The target is the VRR-NUC domain-containing protein from Phascolarctobacterium faecium.

Target sequence: MERTEKDVERYLCKRVKELGGKAYKFVSPGNAGVPDRVIIIPVQTDLGIGLTYFAEVKKPGELPRPLQKVVMRQMAHKGANVFTVATYEDVDDACEDMKKDRRDIEVAVRYAEKRGVL

Starting nanobody, numbered sequentially along the chain: QVQLVESGGGLVQPGGSLRLSCAASGSTFSDNDYGWYRQAPGKQRELVAHIDDEGYTEYADSVKGRFTISRDNAKNTVYLQMNSLKPEDTAVYYCNEAKWKKNKSGGYRRDRGPSWGQGTQVTVSS

All structures and binding effects here are predicted by computer, not measured.

## Trial 1: D33E and E54G

Binder Asp33 lies against target Arg73 in a salt bridge, and binder Glu54 pairs with target Lys69. What do D33E and E54G do?

Predicted affinity is higher, and this design becomes the reference, the one we build on and compare against. Glu33 keeps the bridge, while Gly54 has no steady contact. Binder Asp52 switches from Arg73 to Lys69, and at Arg73 binder Asp53 lets go as Glu58 and His50 form bonds. This rearranged polar network may explain the gain.

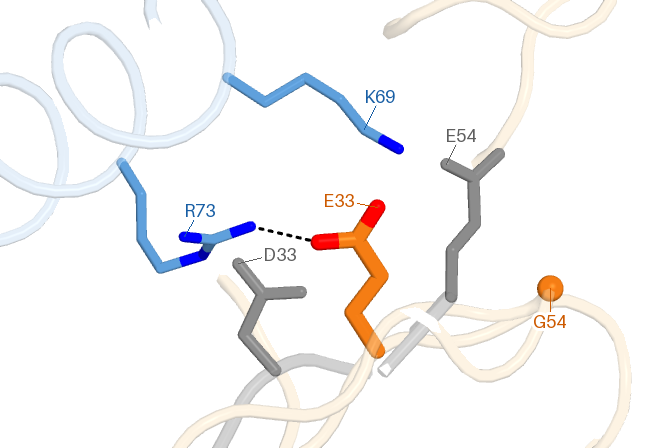
D33E and E54G, with old side chains gray, new ones orange, and target Lys69 and Arg73 blue. Here and below, any dashes link polar atoms that lie close in one sampled model; the description keeps to bonds found in a majority of the models.

## Trial 2: S105G, R110Y and R112I

In the binder's CDR3 loop, Ser105 hydrogen-bonds to target Asp90, Arg110 meets target Asn81 and Asp101, and Arg112 pairs with target Asp104 near the like charge of target Lys100. How do S105G, R110Y and R112I fare?

They bring a predicted gain and carry forward. The binder repositions, with Tyr110 against target Arg73 and Ala76, Ile112 against Ala76 and His77, and the Gly105 backbone bonded to target Thr87 and Asp90. Nonpolar packing probably suits the helix around Ala76, though no single change can claim the credit.

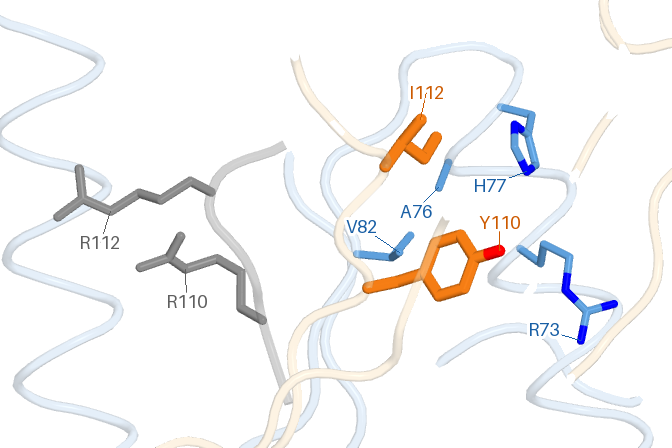
R110Y and R112I near target Arg73, Ala76 and His77, with the old binder laid onto the new pose.

## Trial 3: G106D, G107P and I112L

Binder Gly106 and Gly107 make backbone hydrogen bonds to target Gly61 and Asp90, respectively, and Ile112 touches target Ala76 and His77. What follows from G106D, G107P and I112L?

The predicted loss is large, so the reference stays. No reliable binding arrangement emerges, perhaps because the turn needs glycine's flexibility.

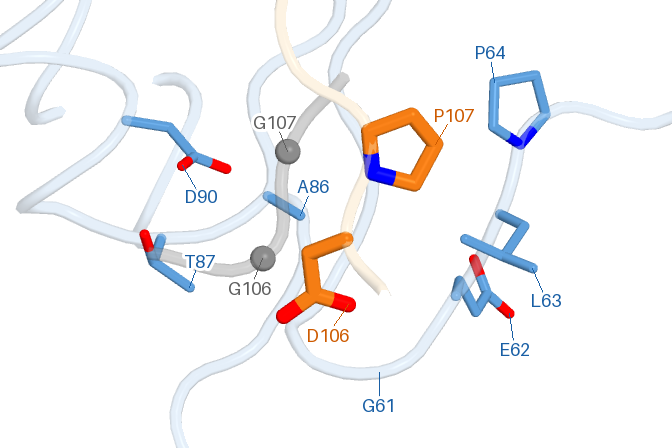
G106D and G107P near target Gly61, Thr87 and Asp90.

## Trial 4: Y108N and Y110W

Binder Tyr108 lies along target Gly61 to Leu63 and pairs its backbone with target Thr84, while Tyr110 covers target Arg73 and Ala76. Where do Y108N and Y110W leave us?

The variant ranks far lower and cannot be placed with confidence. Tryptophan may be too bulky beside the helix.

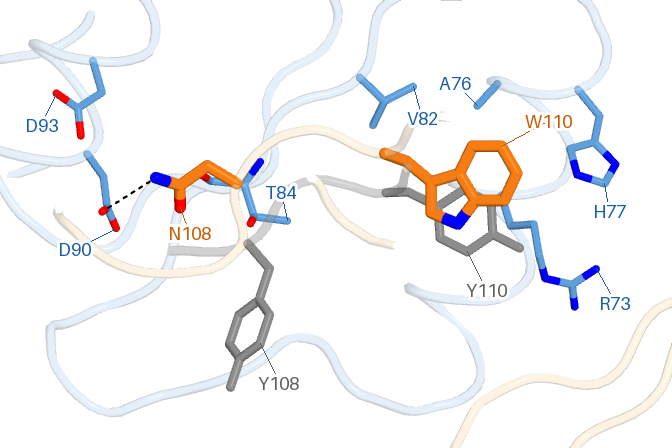
Y108N and Y110W near target Arg73, Ala76 and Thr84.

## Trial 5: G105R, G106T and Y110I

Binder Gly105 bonds to target Thr87 and Asp90, Gly106 bonds to target Gly61, and Tyr110 rests on the helix. What would you expect of G105R, G106T and Y110I?

Predicted affinity is much lower. The complex is too uncertain to interpret, but restricting the turn or removing the ring could be responsible.

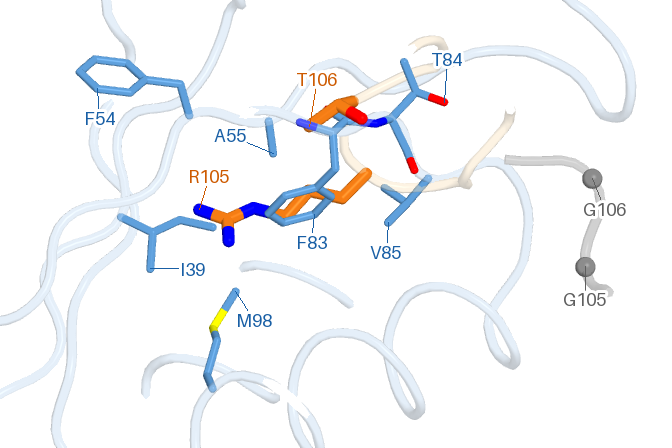
G105R and G106T laid onto the reference pose, with target Phe83, Thr84 and Val85.

## Trial 6: Y108F and Y110N

Suppose we try Y108F and Y110N, where the binder's tyrosines touch the target's Gly61 to Leu63 loop and Arg73 helix. What happens?

The pair is predicted to be very harmful, leaving no dependable contacts to inspect. Position 108 loses only a hydroxyl, so losing the ring at 110 seems the likelier cause.

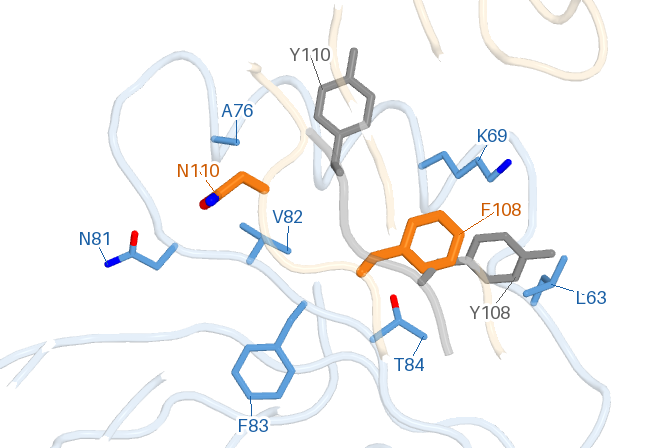
Y108F and Y110N near target Leu63, Ala76 and Thr84.

## Trial 7: D52N and R109Y

Binder Asp52 only grazes target Arg73, while Arg109 forms a salt bridge with target Asp97. What if D52N and R109Y neutralize both?

A large predicted loss follows, with the binder's placement uncertain. Each old residue faces an opposite charge, so weaker attraction is a plausible reason.

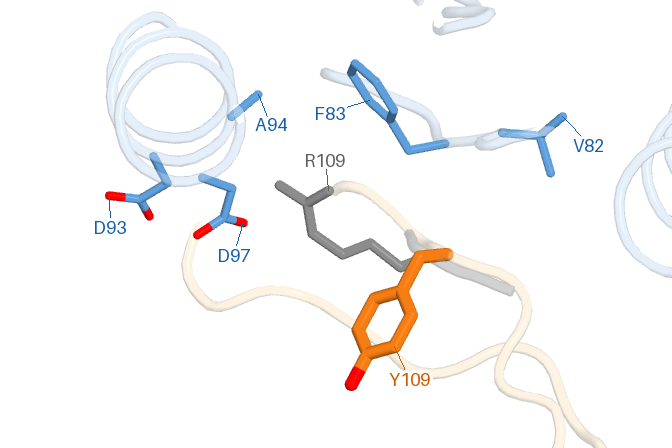
R109Y near target Phe83, Asp93 and Asp97.

## Trial 8: D52N and Y110V

Binder Asp52 brushes target Arg73, and Tyr110 leans on both Arg73 and Ala76. How does D52N do alongside Y110V?

This design also ranks far lower, without a credible complex. D52N appears in two losses, but its partner changes could explain both.

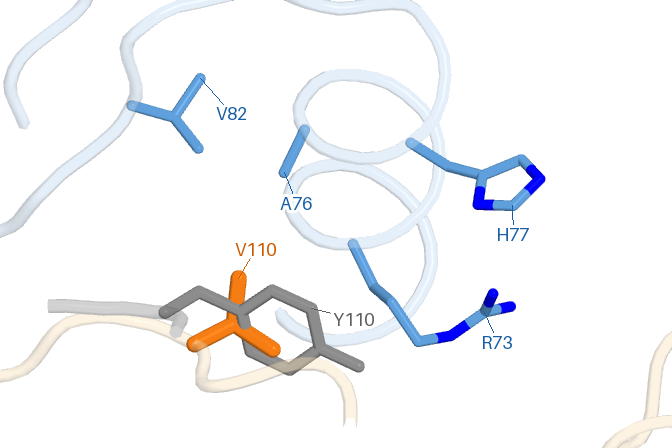
Y110V near target Arg73, Ala76 and Val82.

## Trial 9: G105D, Y108L and I112P

Binder Gly105 bonds to target Thr87 and Asp90, Tyr108 meets target Thr84 and the Gly61 loop, and Ile112 touches the helix. What comes of G105D, Y108L and I112P?

Predicted affinity falls sharply, and the fit is unresolved. Aspartate might repel target Asp90, and proline might distort the binder's loop.

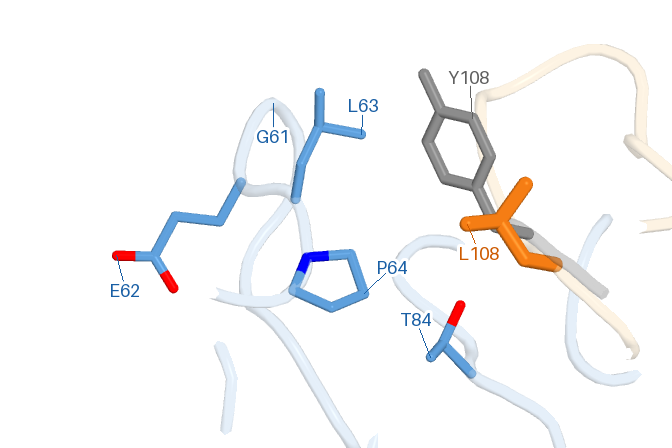
Y108L near target Leu63, Pro64 and Thr84.

## Trial 10: E58K and G105V

Binder Glu58 touches target Val70 and pairs with Arg73, while Gly105 bonds to target Thr87 and Asp90. How do E58K and G105V compare?

They rank far below the reference, yielding no trustworthy structure. Lysine plausibly repels target Arg73, and valine may crowd the turn.

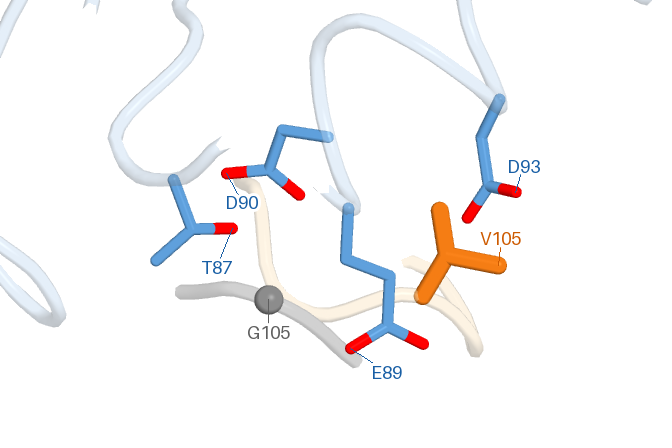
G105V laid onto the reference pose, near target Thr87 and Asp90.

## Trial 11: N103I and G107N

Binder Asn103 just reaches target Thr84 and Asp90, and the Gly107 backbone bonds to Asp90. Do N103I and G107N matter?

They do: the predicted loss is large. There are no reliable contacts to explain it, though another glycine of the turn is gone.

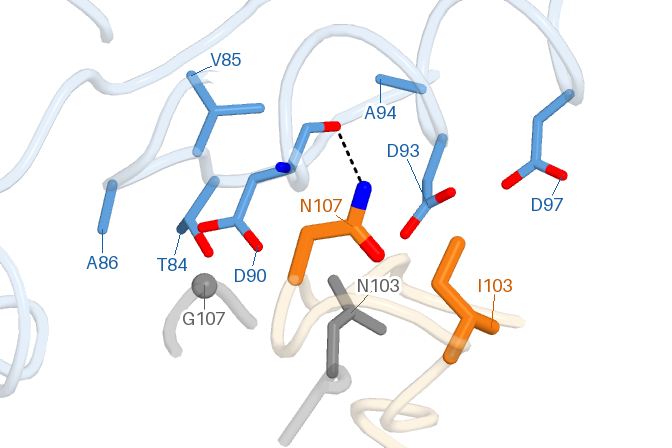
N103I and G107N near target Thr84, Asp90 and Asp97.

## Trial 12: N103E, G106R and I112A

Binder Asn103 skims target Thr84 and Asp90, Gly106 bonds to target Gly61, and Ile112 covers target Ala76 and His77. What about N103E, G106R and I112A?

Together they are predicted to be very harmful, and the binding geometry is unclear. Glutamate may be repelled by the acidic surface, while the other changes could disturb the turn and reduce packing.

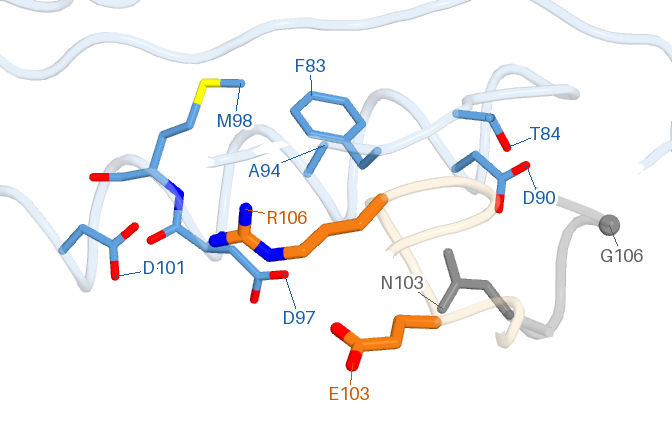
N103E and G106R laid onto the reference pose, with target Phe83, Asp90 and Asp97.

## Trial 13: Y110F and I112L

Binder Tyr110 and Ile112 together cover target Arg73, Ala76 and His77. How does the helix respond to the conservative changes Y110F and I112L?

Predicted affinity is lower. Phe110 keeps the ring's contacts, and binder Arg109 gains target Phe83, but Leu112 reaches only His77. The lost Ala76 contact or the missing hydroxyl could account for the result.

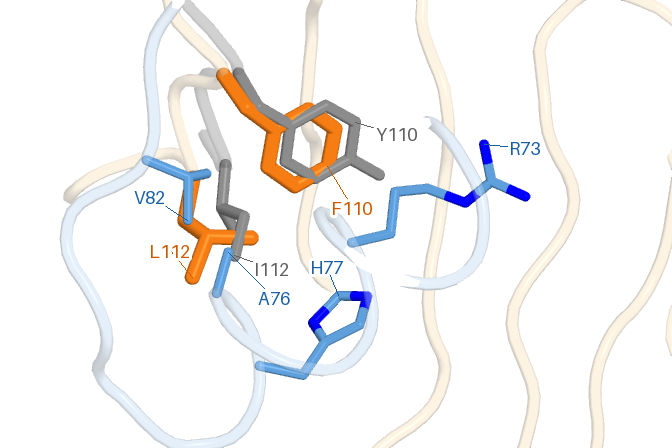
Y110F and I112L near target Arg73, Ala76 and His77.

## Trial 14: G107N and Y108R

Binder Gly107 bonds to target Asp90, and Tyr108 spans the target's Gly61 loop and Thr84. Which way do G107N and Y108R take us?

The design ranks much lower, so the reference remains that of trial 2. The binder moves: Arg108 keeps the Thr84 backbone pairing and reaches target Asp93 and Asp97, but Asn107 makes only glancing contact. Binder Trp100 loses target Leu63, Pro64 and Lys69. The new salt bridges apparently cannot repay those losses.

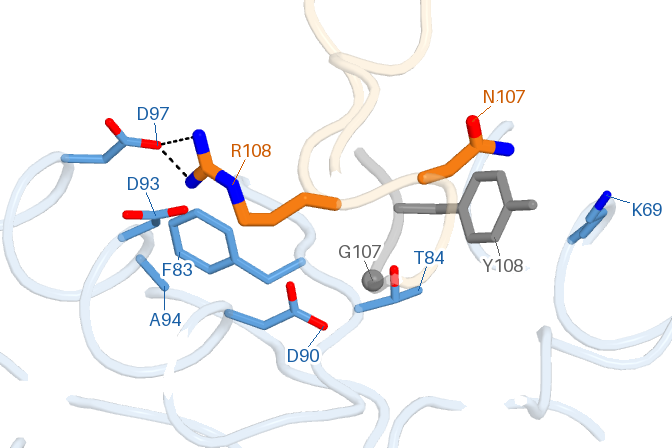
G107N and Y108R near target Thr84, Asp93 and Asp97.

## Trial 15: N103Y and Y108L

Binder Asn103 lightly touches target Thr84 and Asp90, while Tyr108 holds target Thr84 and the Gly61 loop. What is the effect of N103Y with Y108L?

The predicted gain is large, giving a new reference. Tyr103 lies against target Phe83, Asp90, Asp93, Ala94 and Asp97, hydrogen-bonding to the last. Leu108 keeps the Thr84 bonds and touches target Pro64, and binder Lys101 gains a bridge to Asp97. Tyrosine probably suits this nonpolar patch with its acidic rim, although neither change is tested alone.

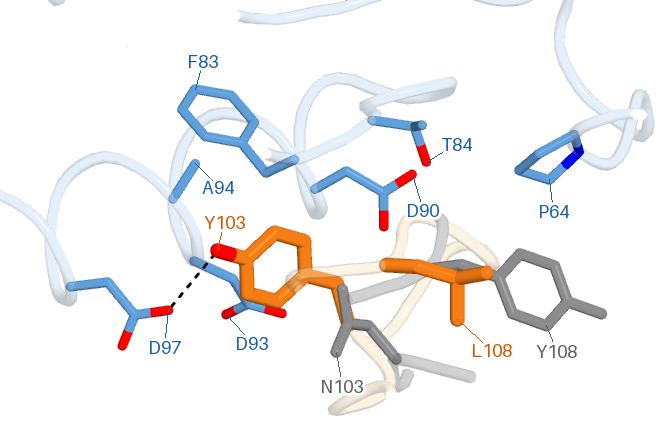
N103Y and Y108L near target Pro64, Phe83, Ala94 and Asp97.

## Trial 16: L108I and Y110V

Binder Leu108 touches target Pro64, and Tyr110 covers target Arg73 and Ala76. Their backbones pair with target Thr84 and Val82. Where do L108I and Y110V rank?

They rank far lower and are dropped. Both backbone pairings survive, but Val110 touches target Met72 and Ala76 and no longer Arg73. Losing the ring against that arginine may matter, though the contacts hardly explain so large a drop.

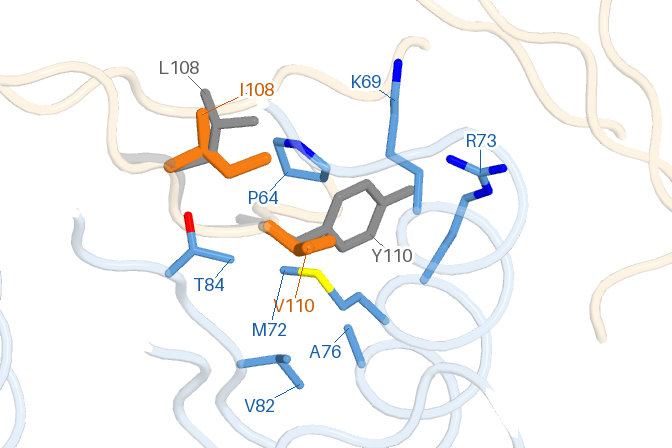
L108I and Y110V near target Pro64, Met72, Arg73 and Ala76.

## Trial 17: Y56S and L108S

Binder Tyr56 has no lasting contact, while Leu108 meets target Pro64 and Thr84. What do Y56S and L108S bring?

They are predicted to be harmless, ranking about the same, and the reference stands. Ser108 loses Pro64 but keeps the Thr84 bonds, suggesting that the backbone matters most here. Binder Arg109 loses its bridge to target Asp97, while Tyr103 gains target Val85.

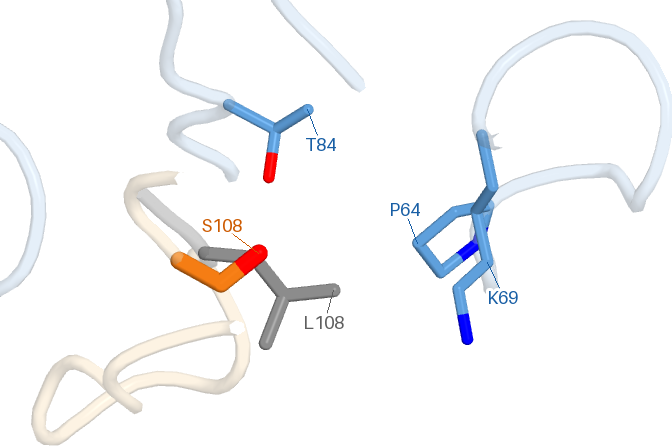
L108S near target Pro64, Lys69 and Thr84.

## What this target wants

The best design comes from trial 15 and ranks far above the start, carrying D33E, E54G, N103Y, S105G, Y108L, R110Y and R112I. Its interface is predicted with confidence.

Final sequence: QVQLVESGGGLVQPGGSLRLSCAASGSTFSDNEYGWYRQAPGKQRELVAHIDDGGYTEYADSVKGRFTISRDNAKNTVYLQMNSLKPEDTAVYYCNEAKWKKYKGGGLRYDIGPSWGQGTQVTVSS

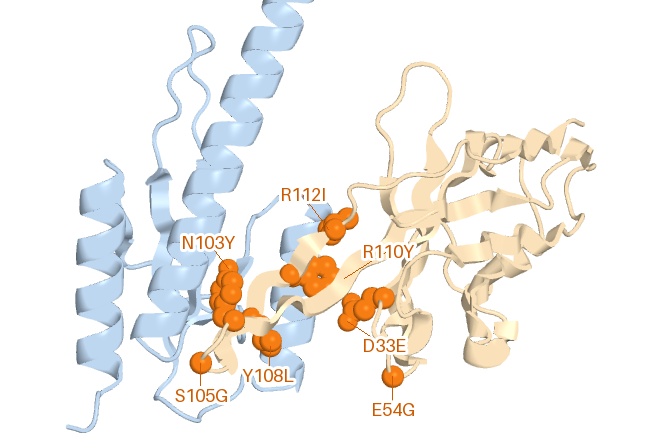
The final complex, with the target pale blue, the binder pale orange, and side chains that differ from the start as orange spheres.

The predictions favor a CDR3 whose backbone at 108 and 110 pairs with the target strand at Thr84 and Val82, with some freedom in the side chain at 108. On one side, they favor aromatic and nonpolar binder residues, Trp100, Tyr110 and Ile112, along the target helix from Lys69 to His77, with binder acids at 33, 52 and 58 around target Arg73. On the other, they favor binder Tyr103 over target Phe83 and Ala94, glycines at 105 to 107 bonding to target Asp90, and positive binder residues at 101, 104 and 109 facing target Asp93, Asp97 and Asp101.

The predictions argue against adding side chains to the glycine turn, replacing binder Tyr110 or Ile112, or removing those complementary charges. Because every trial combines changes, each preference remains an inference.